# Editing an antibody against a Paenibacillus helix-turn-helix protein

Target, a Paenibacillus helix-turn-helix domain-containing protein, or one domain of it: MQTDIGQPELQSLLLLMYRNFPDVVNIDQLCVMLGNISTKTAYKLLQAERIQHFKIGRIYKIPKIYIIEYLATVINGTSPSSFHTLPH

Starting antibody Fv, numbered sequentially along each chain: VH: EVQLVESGGGLVQPGGSLRLSCAASGFFILFSRIHWVRQAPGKGLEWVASIHPYFGIGYYADSVKGRFTISADTSKNTAYLQMNSLRAEDTAVYYCARAKRLSVPGLGLDYWGQGTLVTVSS VL: DIQMTQSPSSLSASVGDRVTITCRASQSIKNYLAWYQQKPGKAPKLLIYSATSLQSGVPSRFSGSRSGTDFTLTISSLQPEDFATYYCQQSSGFFGGKLTFGQGTKVEIK

All structures and binding changes here are a model's predictions, not measurements.

## Heavy S103->V + light F95->W

In the model, does this candidate tighten or loosen the complex?

Result: It loosens it. Heavy S103, in CDR-H3, hydrogen-bonds to target E69, and valine lacks its hydroxyl. Tryptophan adds bulk where light F95, in CDR-L3, meets target Q52, H53, F54 and Y66. No reliable pose emerges, so both explanations are inferences.

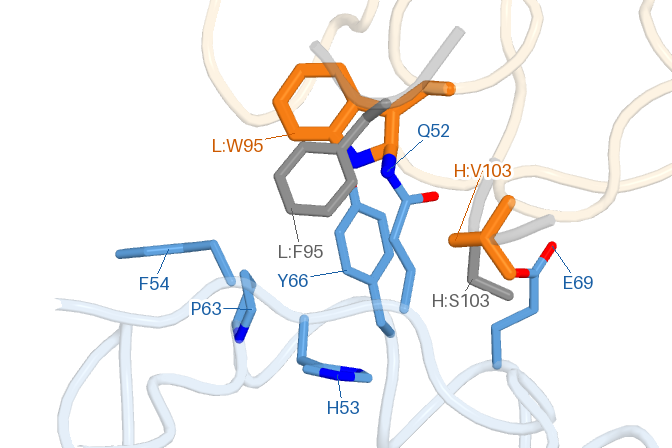
Light F95->W + heavy S103->V near target F54, Y66 and E69, with old side chains gray, new ones orange and the target blue. These views use one predicted model apiece and draw its polar contacts as dashes; the discussion ignores those that don't recur across predictions.

## Heavy F31->Y + Y54->L + F55->Y

Are these edits predicted to be neutral for binding?

Result: No, they are detrimental. Heavy F31, in CDR-H1, lies against target Q11, L15, I65 and I68, a mostly greasy patch that may dislike a hydroxyl. In CDR-H2, leucine cannot reproduce heavy Y54's hydrogen bond to target D23. The candidate's placement is uncertain.

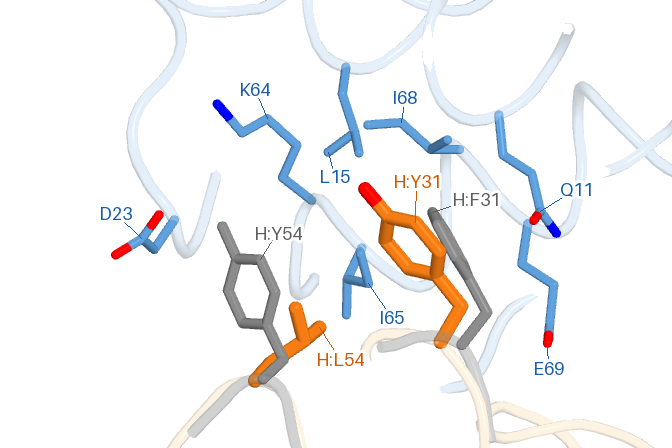
Heavy F31->Y + Y54->L, overlaid on the earlier pose, near target L15, D23 and I65.

## Heavy Y54->D + light F95->K

Does predicted binding go down after these edits?

Result: Yes, it goes down. Aspartate would put a negative charge beside target D23, and lysine a positive one against target F54 and Y66. Either could hurt, though no dependable structure confirms it.

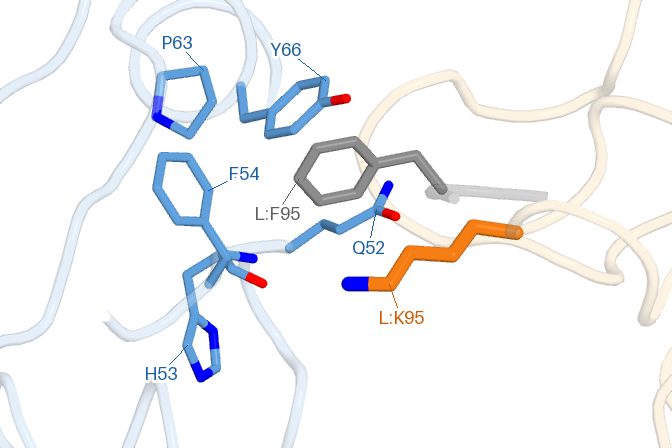
Light F95->K near target Q52, F54 and Y66.

## Heavy R101->T + light F95->I

Would one expect this candidate to bind less well than the current lead?

Result: No, better binding is expected, and it becomes the lead. Threonine gives up heavy R101's salt bridge and only grazes target E69, isoleucine only brushes target Y66, and heavy F55 leaves target V24.

These losses do not explain the gain. However, light F94 now covers target Q52, H53, F54, P63 and Y66, so a smaller neighbour may let it settle in.

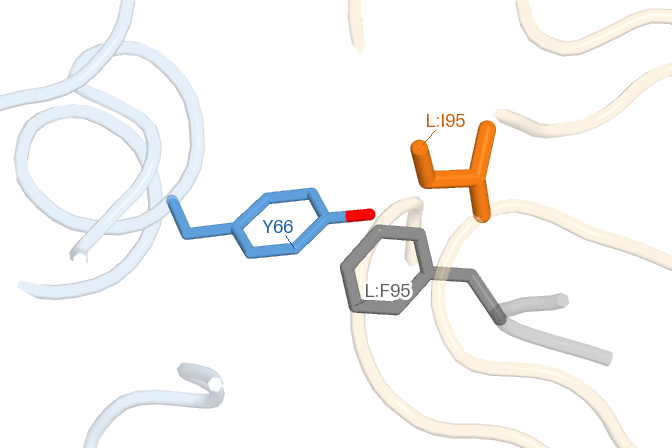
Light F95->I beside target Y66, with the old binder overlaid on the new pose.

## Heavy Y54->D + L102->V + V104->L

Is the modelled complex tighter or looser with these edits?

Result: Much looser, with no trustworthy pose. Heavy L102 rests on target I65 and Y66, which the shorter valine may struggle to reach. Aspartate again risks repelling target D23.

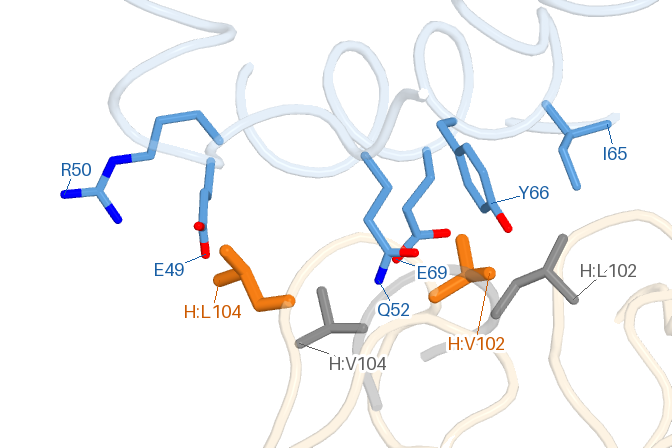
Heavy L102->V + V104->L near target Q52, I65 and Y66.

## Heavy F28->L + F55->I + S103->L

Is this a neutral change in the model?

Result: No, it is strongly detrimental. The edits remove rings that contact target P8 and Q11 (heavy F28) and target P63 (heavy F55), plus the serine hydroxyl at target E69. The model cannot place the candidate, and no single cause stands out.

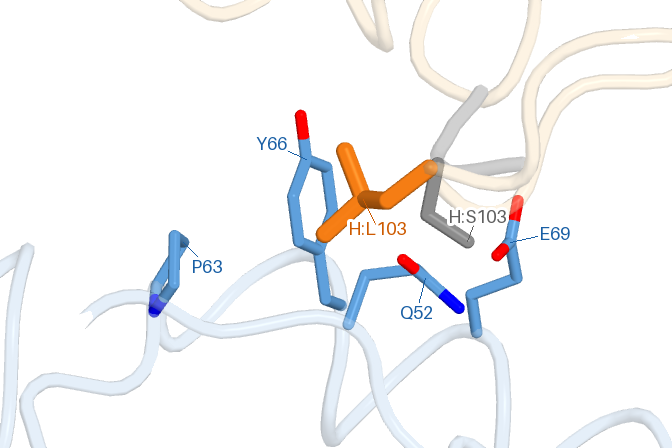
Heavy S103->L, overlaid on the earlier pose, near target Q52, Y66 and E69.

## Heavy Y54->N + T101->Q + light F94->W

Does computed binding fall here?

Result: Yes, sharply, and the pose is unresolved. Asparagine can hydrogen-bond but is probably too short to bridge target D23 and I65 as tyrosine does. Tryptophan may overfill light F94's site.

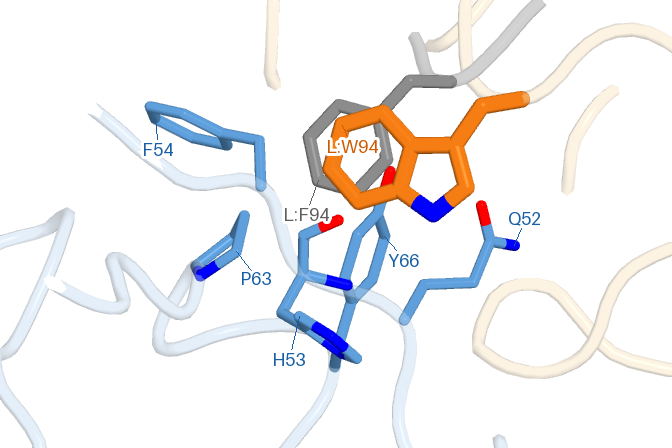
Light F94->W near target H53, F54 and Y66.

## Heavy F27->P + L30->M + light F94->G

Should we anticipate weaker binding than the current lead's?

Result: Yes, far weaker binding is predicted, without a credible pose. Glycine removes light F94's broadly contacting ring. Proline may distort CDR-H1, where methionine also alters heavy L30's fit against target L15 and I65.

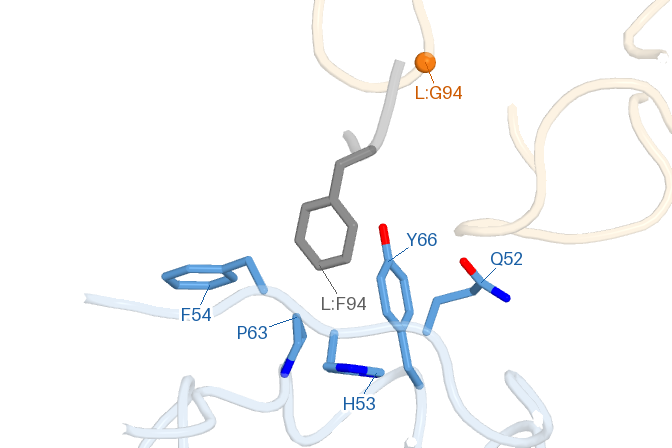
Light F94->G, overlaid on the earlier pose, near target F54, P63 and Y66.

## Heavy L102->P + S103->R

Does this pair tighten or loosen the predicted complex?

Result: It loosens it greatly, leaving the placement unclear. Heavy L102's backbone hydrogen-bonds to target E69, and proline has no amide hydrogen to donate. Arginine complements that glutamate's charge but may be too large for serine's place.

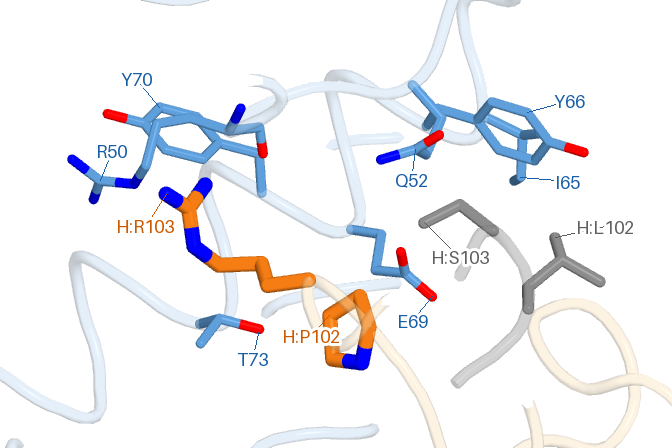
Heavy L102->P + S103->R, overlaid on the earlier pose, near target I65, Y66 and E69.

## Heavy F28->I + L102->K + light I95->F

Is this combination neutral for predicted binding?

Result: No, it is very harmful, and no firm pose forms. Lysine brings charge to leucine's hydrophobic contact with target I65 and Y66, a plausible cause. The other two edits cannot be judged separately.

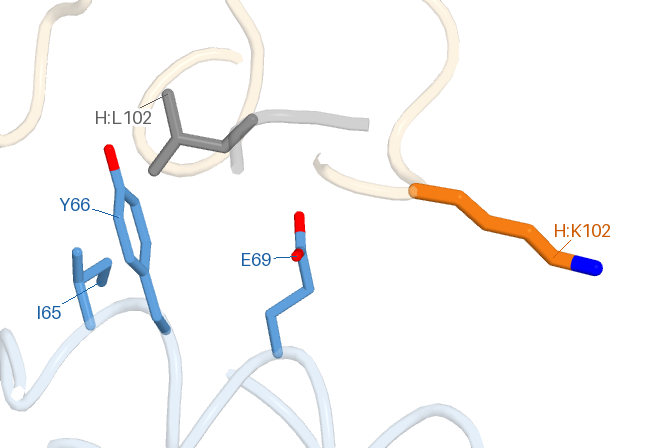
Heavy L102->K, overlaid on the earlier pose, near target I65, Y66 and E69.

## Heavy F55->D + L102->Y + V104->N

After these edits, does modelled binding decline?

Result: Yes, steeply, with no settled structure. Aspartate is a poor substitute for a ring lying on target P63, and tyrosine may be too bulky for leucine's spot on target I65 and Y66.

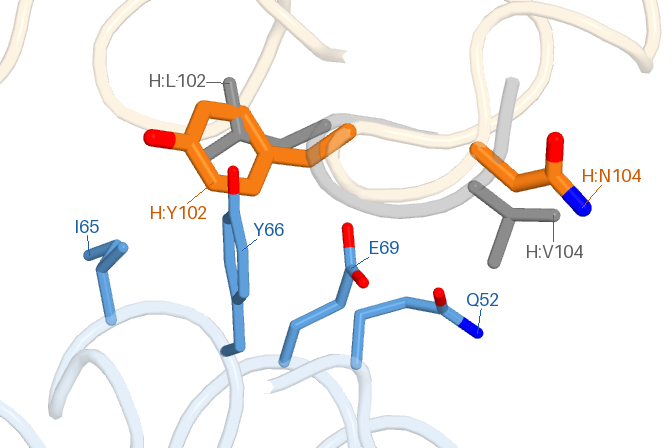
Heavy L102->Y + V104->N, overlaid on the earlier pose, near target Q52, I65 and Y66.

## Heavy Y54->M + T101->R

Would one expect this pair to bind less well than the current lead?

Result: Yes, much less well, and the predicted pose is unreliable. Methionine lacks tyrosine's hydroxyl for target D23. Restoring the arginine that originally paired with target E69 does not rescue the candidate.

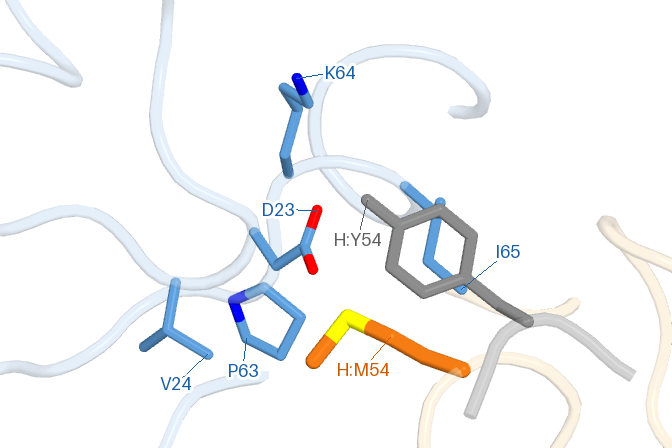
Heavy Y54->M near target D23, V24 and I65.

## Heavy F31->Q + V104->Q

In the model, do these glutamines tighten or loosen the complex?

Result: They loosen it severely, and the model finds no convincing pose. Heavy V104 only skims target Q52, so the likelier cause is losing heavy F31's hydrophobic cover over target L15, I65 and I68.

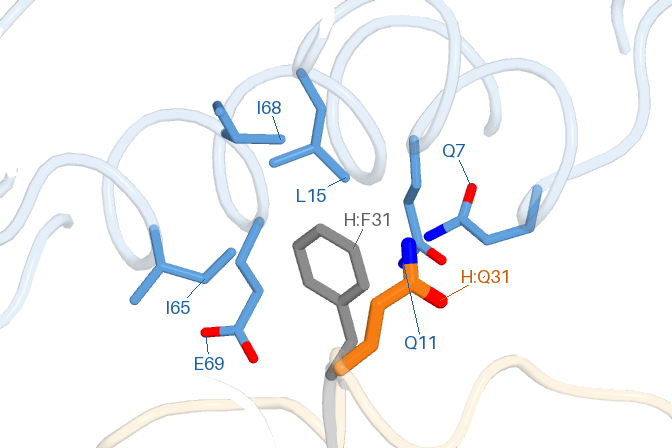
Heavy F31->Q, overlaid on the earlier pose, near target L15, I65 and I68.

## Heavy F31->V + F55->Y + S103->Q

Are these edits neutral, as computed?

Result: No, they are highly detrimental, and the binding geometry is uncertain. Valine is greasy but probably too small to span heavy F31's patch. Glutamine may overshoot serine's short link to target E69, while tyrosine adds polarity near target P63.

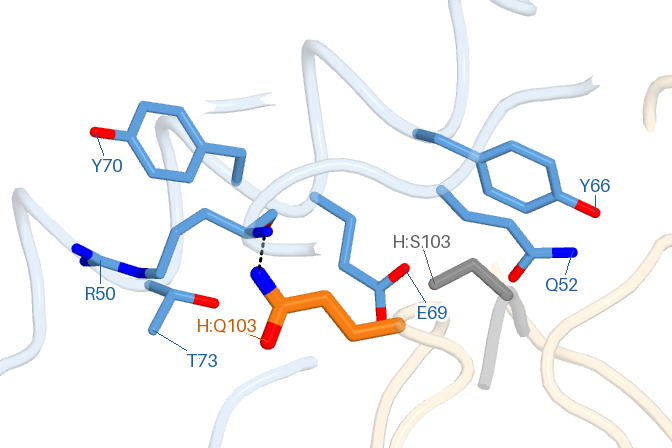
Heavy S103->Q near target Q52, Y66 and E69.

## Heavy F28->I + S32->F + light G97->A

Does predicted binding drop with this candidate?

Result: No, it rises, making this the current lead. Heavy I28 keeps target P8 and Q11 and adds S12. Heavy F32 reaches target I5, where serine had no lasting contact, and light A97 stays off the target. Broader CDR-H1 packing may explain the gain. F28->I also appears in a losing candidate, so its own effect is unknown.

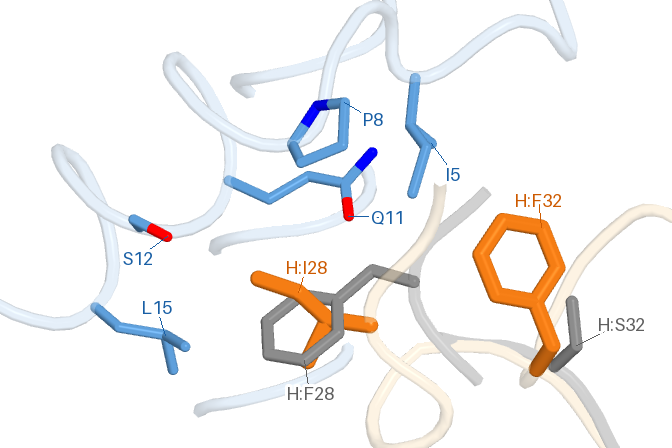
Heavy F28->I + S32->F near target I5, P8, Q11 and S12.

## Heavy L30->V + light S92->G

Should this candidate be expected to trail the current lead?

Result: No, better binding is predicted, and it takes the lead. Valine keeps target L15 but lets go of I65, and light position 92 has no steady contact either way. Heavy I28 gains a backbone hydrogen bond to target Q11, while heavy L107 leaves target T3. CDR-H1 may be seated better.

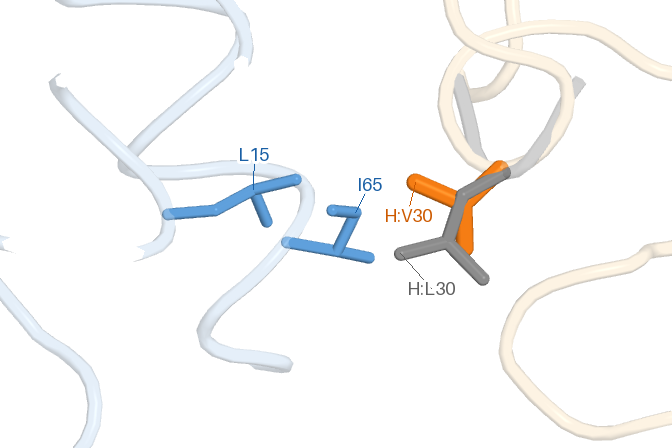
Heavy L30->V near target L15 and I65.

## Heavy F32->Y + G56->S + V104->I

Do these edits tighten or loosen the modelled complex?

Result: They tighten it and are kept. The longer heavy I104 packs against target Q52, which valine no longer held. Heavy Y32 trades target I5 for a glancing touch on Q11, and heavy S56 makes no stable contact. Heavy I28 loses target Q11, and heavy V30 loses L15. With such mixed changes, the contacts do not clearly explain the gain.

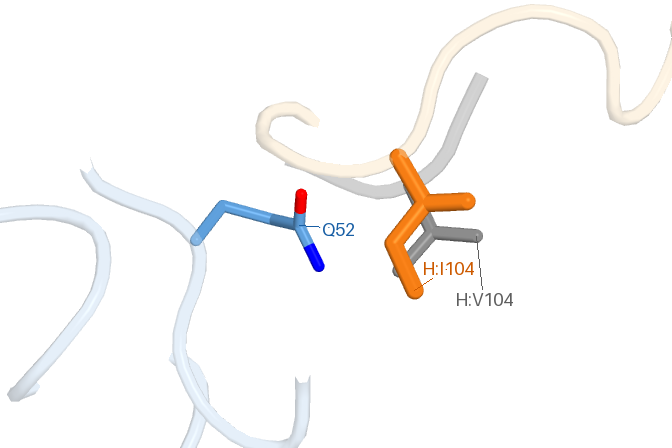
Heavy V104->I beside target Q52.

## The final design

The best design carries heavy F28->I + L30->V + F32->Y's tyrosine in place of S32, heavy G56->S + R101->T + V104->I, and light S92->G + F95->I + G97->A. Its pose is confidently modelled, and it is predicted to bind far better than the start.

Final sequence: VH: EVQLVESGGGLVQPGGSLRLSCAASGFIIVFYRIHWVRQAPGKGLEWVASIHPYFSIGYYADSVKGRFTISADTSKNTAYLQMNSLRAEDTAVYYCARAKTLSIPGLGLDYWGQGTLVTVSS VL: DIQMTQSPSSLSASVGDRVTITCRASQSIKNYLAWYQQKPGKAPKLLIYSATSLQSGVPSRFSGSRSGTDFTLTISSLQPEDFATYYCQQSGGFIGAKLTFGQGTKVEIK

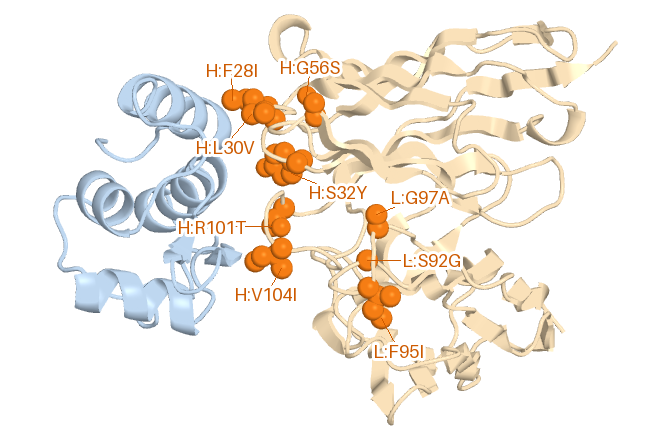
The final complex, with the target pale blue, the binder pale orange and side chains that differ from the start as orange spheres.

## What this target wants

The predictions favor a heavy-chain grip centred on the target helix bearing I65, Y66, I68 and E69. Heavy F31 supplies a nonpolar ring over target L15, I65 and I68, and heavy L102 a medium-sized aliphatic chain on target I65 and Y66. Target E69 takes hydrogen bonds from the backbone of heavy L102 and S103 and from the small serine hydroxyl. The salt bridge from heavy R101 is dispensable.

Around this core, heavy H52 hydrogen-bonds to target Y66. On the target's loops, heavy Y54 offers an aromatic hydroxyl to D23, and heavy F55 a ring to V24 and P63. Isoleucines at heavy 28 and 104 suit the edges, at target P8 and Q52. The light chain's role is less certain, since its contacts are not among the final interface's main ones.

Every candidate replacing heavy F31, Y54, F55, L102 or S103, or light F94, fares worse in the model, though always with several edits at once. The predictions therefore favor varying the periphery while avoiding charge on the hydrophobic patches, acid beside target D23, and bulk or proline at heavy 102 and 103.